# Fitting a nanobody to the helices of a GntR regulator

An arginine stands out from a helix rich in alanines, offering both a positive charge and a long flank to lean on. It belongs to our target, a bacterial GntR family transcriptional regulator, and the sequence here may cover just one domain.

Target: LYTMQTLSIIEGAATALSAPLIGPADVARARAVNAEMRDCLTHFDPVRFTQLNQDFHSVLFEHCPNPHILDLVHRGWNRLASLRSSTFRFAPGRAHESVDEHEELLQLIESGAGADEIERAA

Starting nanobody: QVQLAESGGGLVQPGGSLRLSCSASGGFDSIYFMGWYRQAPGKQRELVASIISGSRVETNYADSVKGRFTISRDNVEKRVYLEMNNLKPEDTAVYYCNAYRGGRDYWGQGTQVTVSS

In silico complex, binder last:
Amino acid sequence: LYTMQTLSIIEGAATALSAPLIGPADVARARAVNAEMRDCLTHFDPVRFTQLNQDFHSVLFEHCPNPHILDLVHRGWNRLASLRSSTFRFAPGRAHESVDEHEELLQLIESGAGADEIERAA
Amino acid sequence: QVQLAESGGGLVQPGGSLRLSCSASGGFDSIYFMGWYRQAPGKQRELVASIISGSRVETNYADSVKGRFTISRDNVEKRVYLEMNNLKPEDTAVYYCNAYRGGRDYWGQGTQVTVSS
């Protein structure tokens, strides 16, 4: 459980550090991944949804200037992939919330929100 | 595996119109992001318009082309279009069709649009 919490913290930091370098093309790509995630909810596949969630955050992390944070994220994803898939399977309302939260995060990035606000939202 | 082909470029006078077309092979129905980029001489490639498919279609435009350009997608013909109206000399560029799928960008070869009197 603390491993999942740690991963969530690292993901937030990676997003916040990347955000000033994210351009409109990156936001549009992330939004397209999120649209695919939304469509996934109609014939829900938790494993595919988890992969798409990682793809979404990978678009946003692309510009993170700290490679050590990215390494920790990728190690955490590799270690916890099946647990995250199981979480979505047993709590599908969380999957719906994730899609909505992703759109809120993208709007914050588009508006130029500060690193603290982006980190908290991520 | 995704292959993109552009058409419709050419020479046009200021104020004129062109329609660019992009056909996609290799899984058009699974592509959620398609867009048009352009690259003018001496400038970086920039996103001009994008269309995101899904339960709700969303479009986005660069500020410089809002109100003049329209992106659309035809899922039956498996094409994406860029309608360019009220063209200006600064719209002169090579226009590229783009698709994003599976963490990868796919690009067409580009089509030249020249706006000159």
């Amino acid at each position: 459980l603390y491993t999942m919490q740690t991963l969530s913290i690292i993901e937030g930091a990676a997003t916040a550090l990347s955000a000033p370098l994210i351009g409109p093309a990156d936001v549009a790509r992330a939004r397209a991944v999120n649209a695919e995630m939304r469509d996934c909810l109609t014939h829900f596949d938790p494993v595919r949804f988890t992969q798409l969630n990682q793809d979404f955050h990978s678009v946003l992390f692309e510009h993170c200037p700290n490679p050590h944070i990215l390494d920790l994220v990728h190690r955490g994803w590799n270690r916890l992939a099946s647990l995250r898939s199981s979480t979505f399977r047993f709590a599908p309302g969380r999957a719906h919330e994730s899609v909505d939260e992703h759109e809120e995060l993208l709007q914050l990035i588009e508006s130029g929100a500060g690193a603290d606000e982006i980190e908290r939202a991520a | 595996q995704v292959q993109l082909a552009e058409s419709g470029g050419g020479l046009v006078q200021p104020g004129g119109s062109l329609r660019l077309s992009c056909s996609a092979s290799g899984g058009f129905d699974s592509i959620y992001f398609m867009g048009w980029y352009r690259q003018a001489p001496g400038k970086q490639r920039e996103l001009v318009a994008s269309i995101i498919s899904g339960s709700r279609v969303e479009t986005n435009y660069a500020d410089s082309v809002k109100g003049r350009f329209t992106i659309s997608r035809d899922n039956v013909e498996k094409r994406v279009y860029l309608e360019m109206n009220n063209l200006k000399p600064e719209d002169t560029a090579v226009y590229y069709c783009n698709a994003y799928r599976g963490g990868r960008d796919y690009w067409g070869q580009g089509t030249q649009v020249t706006v000159s009197s």

Every structure and outcome below is computed, with each change's effect inferred from how a prediction rates the interface, and nothing is measured. Numbering runs sequentially along each chain, without an antibody scheme.

At the start, the nanobody's Tyr32 and Phe33 (CDR1) and Ile52 (CDR2) lie along the target helix running from Ala28 to Asp39. CDR3 meets that arginine, the target's Arg29. Each mutant is built on the running best and compared with it.

## CDR3 and the target's Arg29

The first mutant is D105E, at the CDR3 aspartate that forms a salt bridge with the target's Arg29. The predicted interaction loses a great deal of strength against the running best, and no reliable binding arrangement emerges. Glutamate keeps the charge but adds a carbon, which suggests that this bridge depends on reach as well.

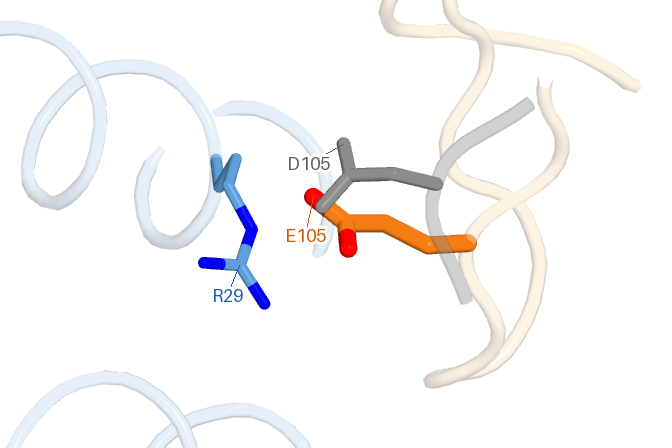
D105E beside the target's Arg29, with the old side chain gray, the new one orange and target residues blue, as in all the close-ups. Only one of the repeated predictions is pictured each time, with dashes for its possible hydrogen bonds; the description keeps to bonds found in a majority of the models.

Next come Y100F and G102E, both in CDR3. Tyr100 rests against the target's Arg29 and Val59, while Gly102 has no lasting contact. Predicted binding improves, and this becomes the running best.

Phe100 keeps both contacts and adds the target's Val33. Glu102 forms a salt bridge with the target's Arg48 and a backbone hydrogen bond to Glu36, despite sitting near that residue's like charge. The binder's Tyr32 loses its hydrogen bond to Asp39. A greasier ring and a new charge pair could each help, and this mutant cannot separate them.

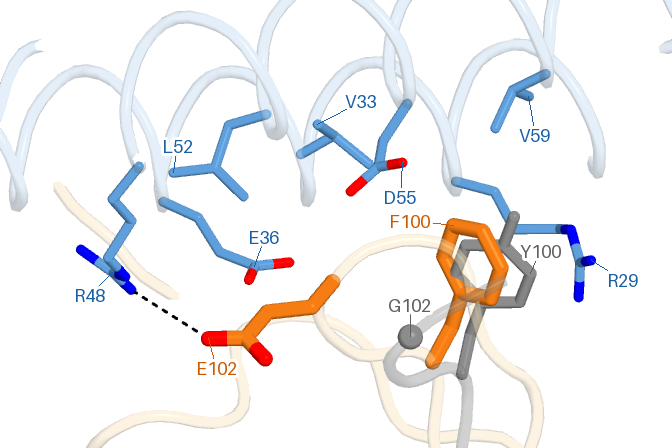
Y100F and G102E among the target's Arg29, Val33, Glu36, Arg48 and Val59.

## Across the alanine-rich helix

S30T alters a CDR1 serine that grazes the target's Glu36, and E58I replaces a CDR2 glutamate salt-bridged to the target's Arg31. With both introduced, the nanobody is predicted to be a much weaker binder, with no settled position on the target. Isoleucine cannot pair with a charge, a plausible cost, though the threonine may contribute.

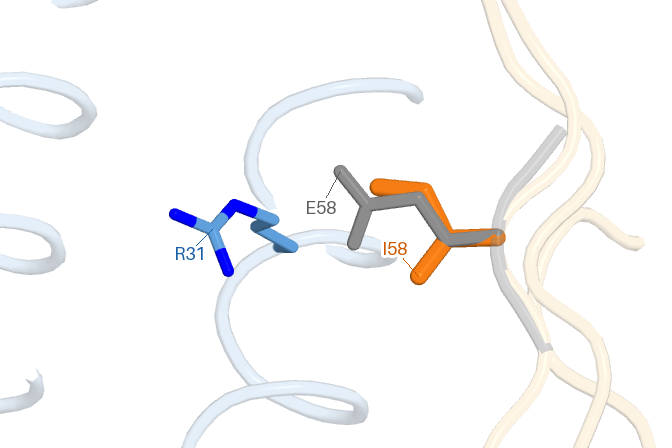
E58I laid onto the earlier design's pose, next to the target's Arg31.

The next mutant combines I52Y, F100D, R101K and G103R. Ile52 sits on the target's Ala28 and Arg31, and Phe100 on Arg29, Val33 and Val59. The binder's Arg101 and Gly103 only brush Glu36 and Asp55, respectively. The modelled interaction loses much of its strength, and its geometry becomes uncertain. Putting a carboxylate against two valines looks costly, but any of the four changes could be responsible.

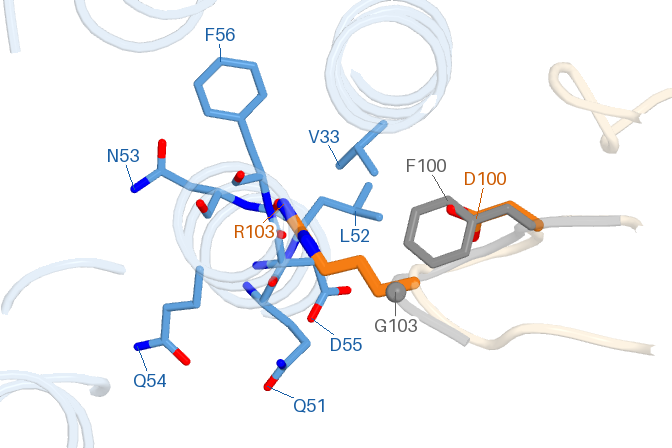
F100D and G103R laid onto the earlier design's pose, with target residues including Val33, Leu52 and Asp55.

Y32L, F33A, F100Y and G103L arrive together. Tyr32 spans the target's Ala32, Ala35, Glu36 and Asp39, and Phe33 covers Ala28, Arg29 and Ala32. Phe100 is on its arginine and valines, and Gly103 is just within reach of Asp55. Computed binding deteriorates sharply, leaving no dependable pose. Alanines leave room for flat rings to lie close to a helix, so removing both CDR1 rings is a likely cause, though not an isolated one.

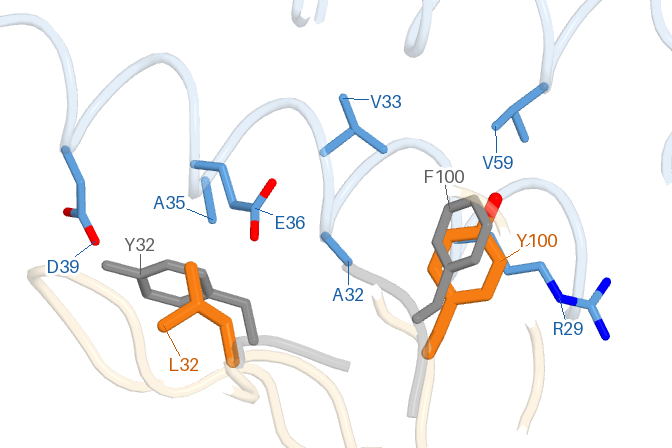
Y32L and F100Y with the target's Arg29, Ala32, Val33, Ala35, Glu36, Asp39 and Val59.

F33W alone changes the ring over the target's Ala28, Arg29 and Ala32. The result is expected to be a far weaker binder, which the model cannot place with confidence. Tryptophan's double ring may simply be too broad for this spot.

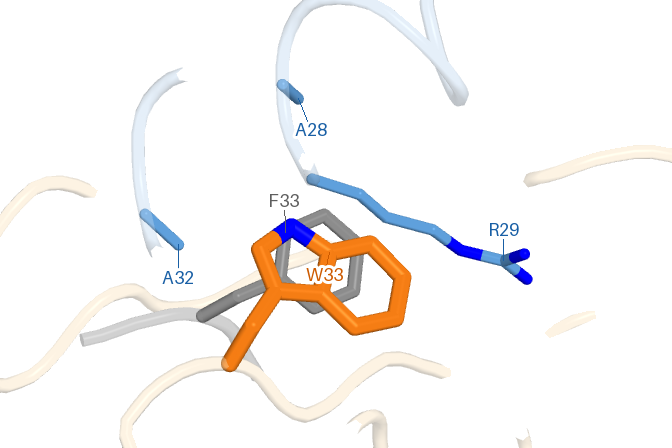
F33W with the target's Ala28, Arg29 and Ala32.

Another mutant carries Y32Q, E58A, G103D and D105Q. The old residues supply the ring over the target's Ala32 to Asp39 stretch, the bridge to Arg31, a faint touch on Asp55 and the bridge to Arg29. The predicted interaction loses heavily against the running best and has no well-defined arrangement. Two charge pairs and a ring disappear at once, so the blame cannot be divided.

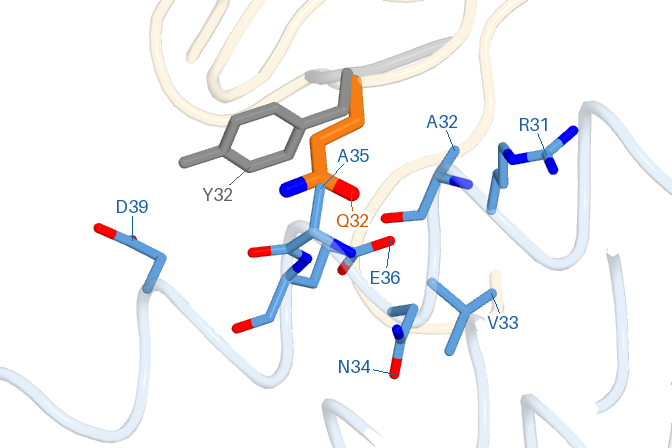
Y32Q laid onto the earlier design's pose, along the target's Arg31 to Asp39 stretch.

## The surface under CDR3

F100K replaces the ring that meets the target's Arg29, Val33 and Val59. Modelled binding deteriorates severely, and no trustworthy complex forms. Lysine would bring a positive charge up to an arginine and cover the valines poorly. Both residues that have worked here, tyrosine and phenylalanine, are uncharged rings.

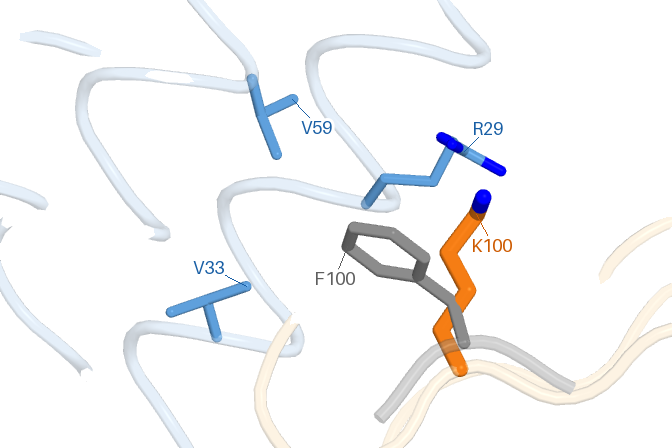
F100K laid onto the earlier design's pose, near the target's Arg29, Val33 and Val59.

G103E adds a side chain where the binder's glycine skims the target's Asp55. The prediction is a much weaker binder with no clear placement. Repulsion between the two acids is a reasonable explanation, especially with the binder's Glu102 next door.

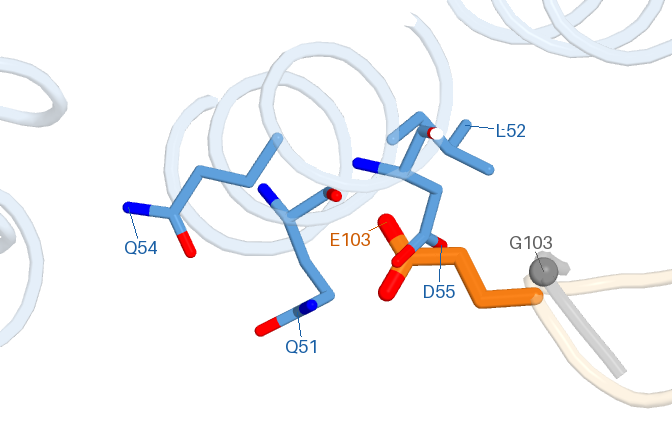
G103E laid onto the earlier design's pose, facing the target's Gln51, Leu52, Gln54 and Asp55.

Y32A, I52E, E58R and E102Y touch all three loops. Tyr32 and Ile52 lie on the alanine-rich helix, Glu58 pairs with the target's Arg31, and Glu102 engages Arg48 and the neighboring Glu36. The computed interaction loses strength by a wide margin, and the pose is unresolved. Stripping two packing side chains from the helix could account for that, but the mutant gives no verdict on any single change.

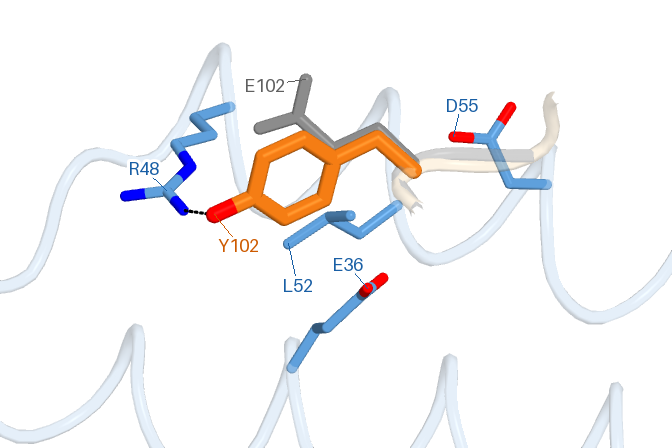
E102Y with the target's Glu36, Arg48, Leu52 and Asp55.

D105Y returns to the aspartate paired with the target's Arg29. Predicted binding deteriorates steeply, again without a credible pose. Tyrosine can stack on arginine but cannot balance its charge. Together with D105E, this points to a need for an acid that is also short.

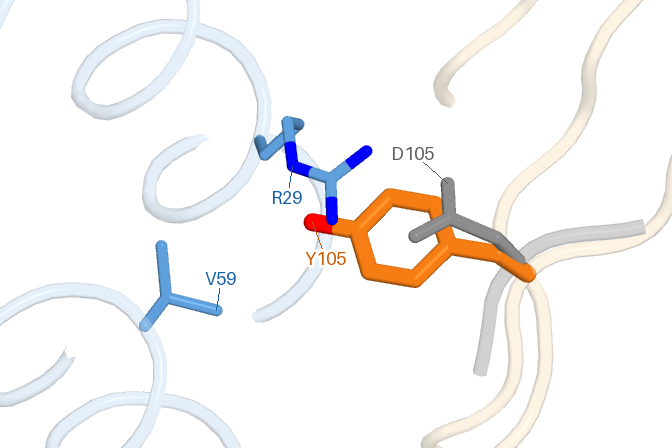
D105Y laid onto the earlier design's pose, near the target's Arg29 and Val59.

G103L is now tried alone, at the glycine that hardly reaches the target's Asp55. Once it is introduced, the nanobody becomes a tighter binder in the model, and the change is carried forward.

Leu103 settles against the target's Asp55 and Ser58, probably filling unused space without adding charge. The binder's Tyr32 regains its hydrogen bond to Asp39. The gain comes despite losing the Glu58 bridge to Arg31, the Phe100 contact with Val33 and the Glu102 backbone bond to Glu36. This leucine also appeared in the unsuccessful mutant with Y32L and F33A, a reminder that a group can hide a useful change.

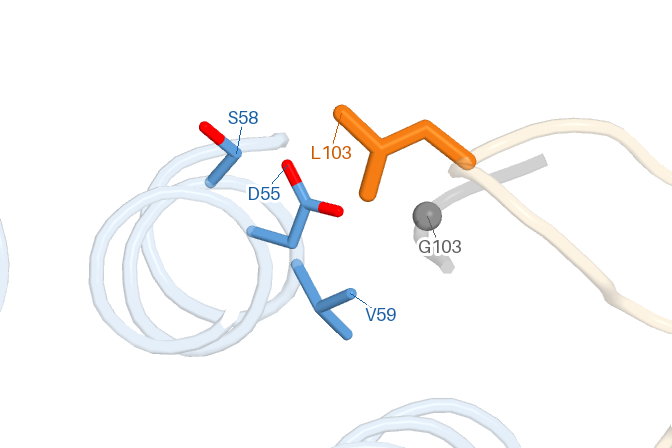
G103L beside the target's Asp55, Ser58 and Val59.

R56G and L103G follow. The binder's Arg56, in CDR2, has no consistent partner, while Leu103 leans on the target's Asp55 and Ser58. The predicted interaction loses strength against the running best.

Gly56 makes no steady contact either, and Gly103 only grazes Asp55. Phe100 recovers the target's Val33 and Glu102 its backbone bond to Glu36, but Ile52 slips off Arg31. Losing the leucine is the likelier cause, since adding it alone helped.

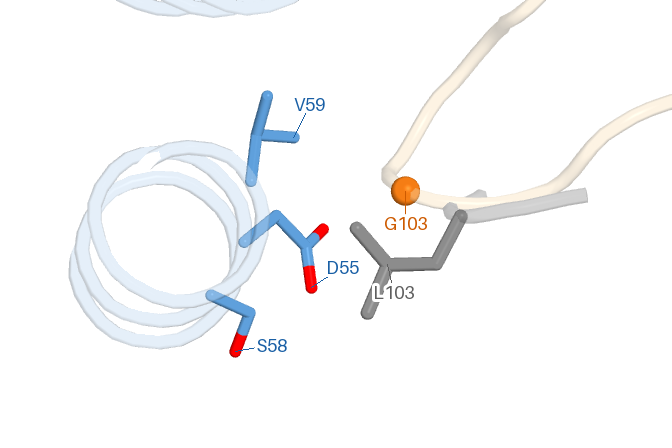
L103G with the target's Asp55, Ser58 and Val59.

## The three loops together

This mutant makes F33Y, V57E, F100Y and L103G. Phe33 covers the target's Ala28, Arg29 and Ala32, while the binder's Val57 has no stable contact. Phe100 meets Arg29 and Val59, and Leu103 meets Asp55 and Ser58. Expected binding deteriorates greatly, with no convincing docked structure. Two changes undo parts of earlier gains, which may contribute, but the contacts do not explain so large a fall.

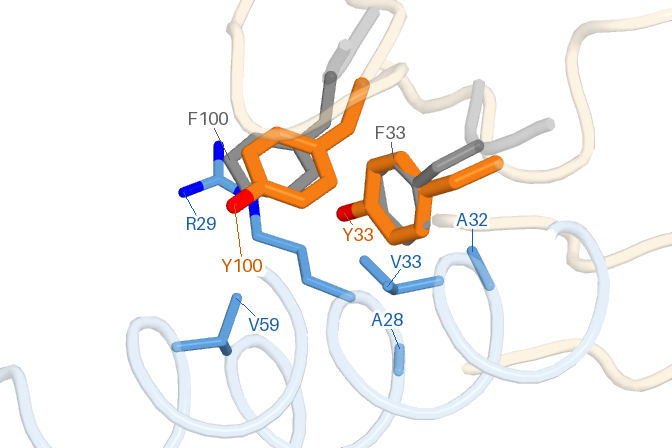
F33Y and F100Y with the target's Ala28, Arg29, Ala32, Val33 and Val59.

I52V, F100Y, L103Y and D105R come next. Ile52 lies on the target's Ala28, Arg31 and Ala32, Phe100 on Arg29 and Val59, and Leu103 on Asp55 and Ser58, while Asp105 bridges to Arg29. The model makes this a far weaker binder and cannot seat it reliably. D105R is the chief suspect because it would turn attraction into repulsion, though three other changes accompany it.

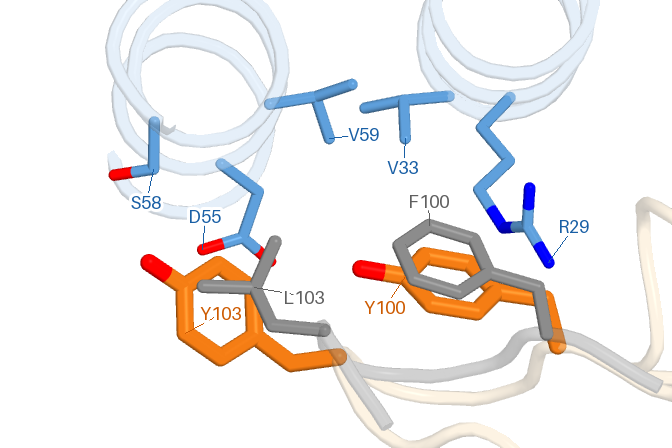
F100Y and L103Y laid onto the earlier design's pose, with the target's Arg29, Val33, Asp55, Ser58 and Val59.

S30E, F33Y, S55E and E58R alter CDR1 and CDR2. Ser30 has no regular partner, and Phe33 sits on the target's Ala28, Arg29 and Ala32. The binder's Ser55 brushes Arg38 and Asp39, and Glu58 now only brushes Arg31. The predicted interaction gains strength, making this the running best.

Arg58 forms a salt bridge with the target's Glu103 and lies against Arg31 despite their shared charge. Glu55 packs against the target's Arg38, Glu30 lightly touches Glu36, and Tyr33 keeps Ala28 and Arg29 but leaves Ala32. Elsewhere, the binder's Asn98 gains a hydrogen bond to Arg29, and its framework Leu47 loses contact with Ala25. The new bridge is an appealing explanation, but the credit belongs to the four changes together.

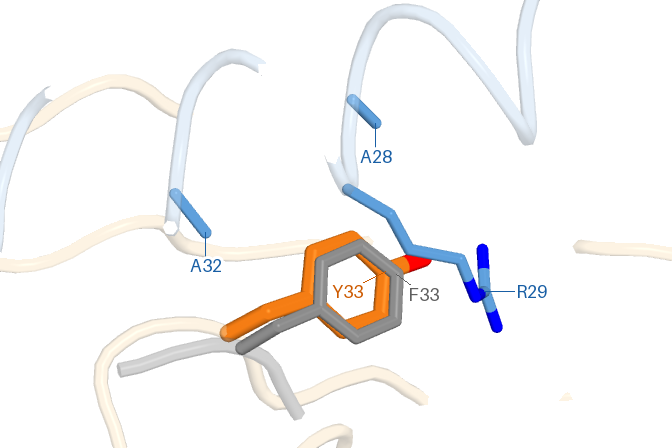
F33Y over the target's Ala28, Arg29 and Ala32.

E55Y and R58E change the binder's glutamate on the target's Arg38 and its arginine between Arg31 and Glu103. Modelled binding deteriorates, so neither is kept.

Tyr55 still rests on Arg38, Glu58 bridges to Arg31, and Tyr33 regains Ala32, but the link to the target's Glu103 is gone. Reaching Glu103 may be worth more than pairing with Arg31, although losing the acid near Arg38 could matter too.

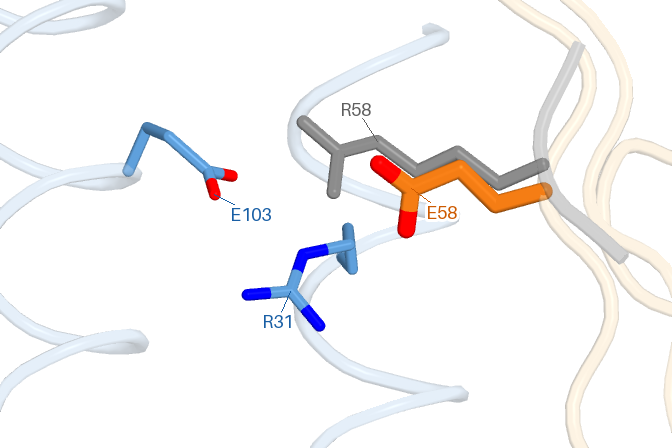
R58E with the target's Arg31 and Glu103.

## The whole interface

The best design overall carries S30E, F33Y, S55E, E58R, Y100F, G102E and G103L. It is predicted to bind far better than the starting nanobody, with a confidently modelled interface.

Final nanobody: QVQLAESGGGLVQPGGSLRLSCSASGGFDEIYYMGWYRQAPGKQRELVASIISGERVRTNYADSVKGRFTISRDNVEKRVYLEMNNLKPEDTAVYYCNAFRELRDYWGQGTQVTVSS

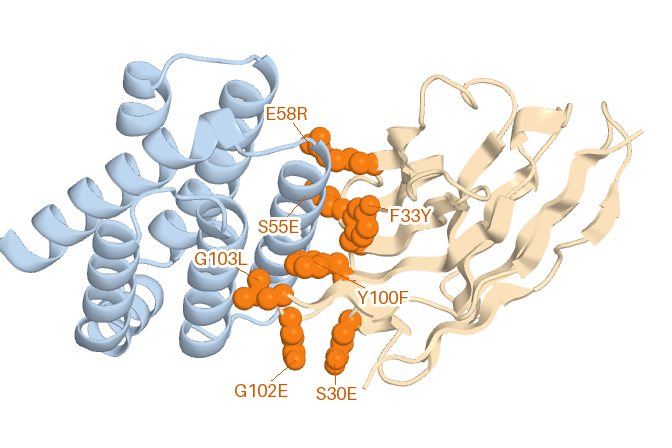
The final complex, with the target pale blue, the binder pale orange and side chains that differ from the start as orange spheres.

The predictions favor a binder that surrounds the target's Arg29. In the final model, Asp105 supplies a short acid, Asn98 and framework Tyr37 supply hydrogen bonds, and Phe100 lays an uncharged ring against both that arginine and Val59.

Along the alanine-rich helix, they favor close packing: tyrosine at binder position 32, a single aromatic ring at 33 and isoleucine at 52, though 32 and 52 were only changed in groups. At the edges, they favor leucine at 103 against the target's Asp55. With less direct evidence, they also favor arginine at 58 reaching the target's Glu103 and glutamate at 55 beside Arg38.

The clearest things to avoid, each predicted to weaken binding greatly on its own, are glutamate or tyrosine at binder position 105, lysine at 100, tryptophan at 33 and glutamate at 103.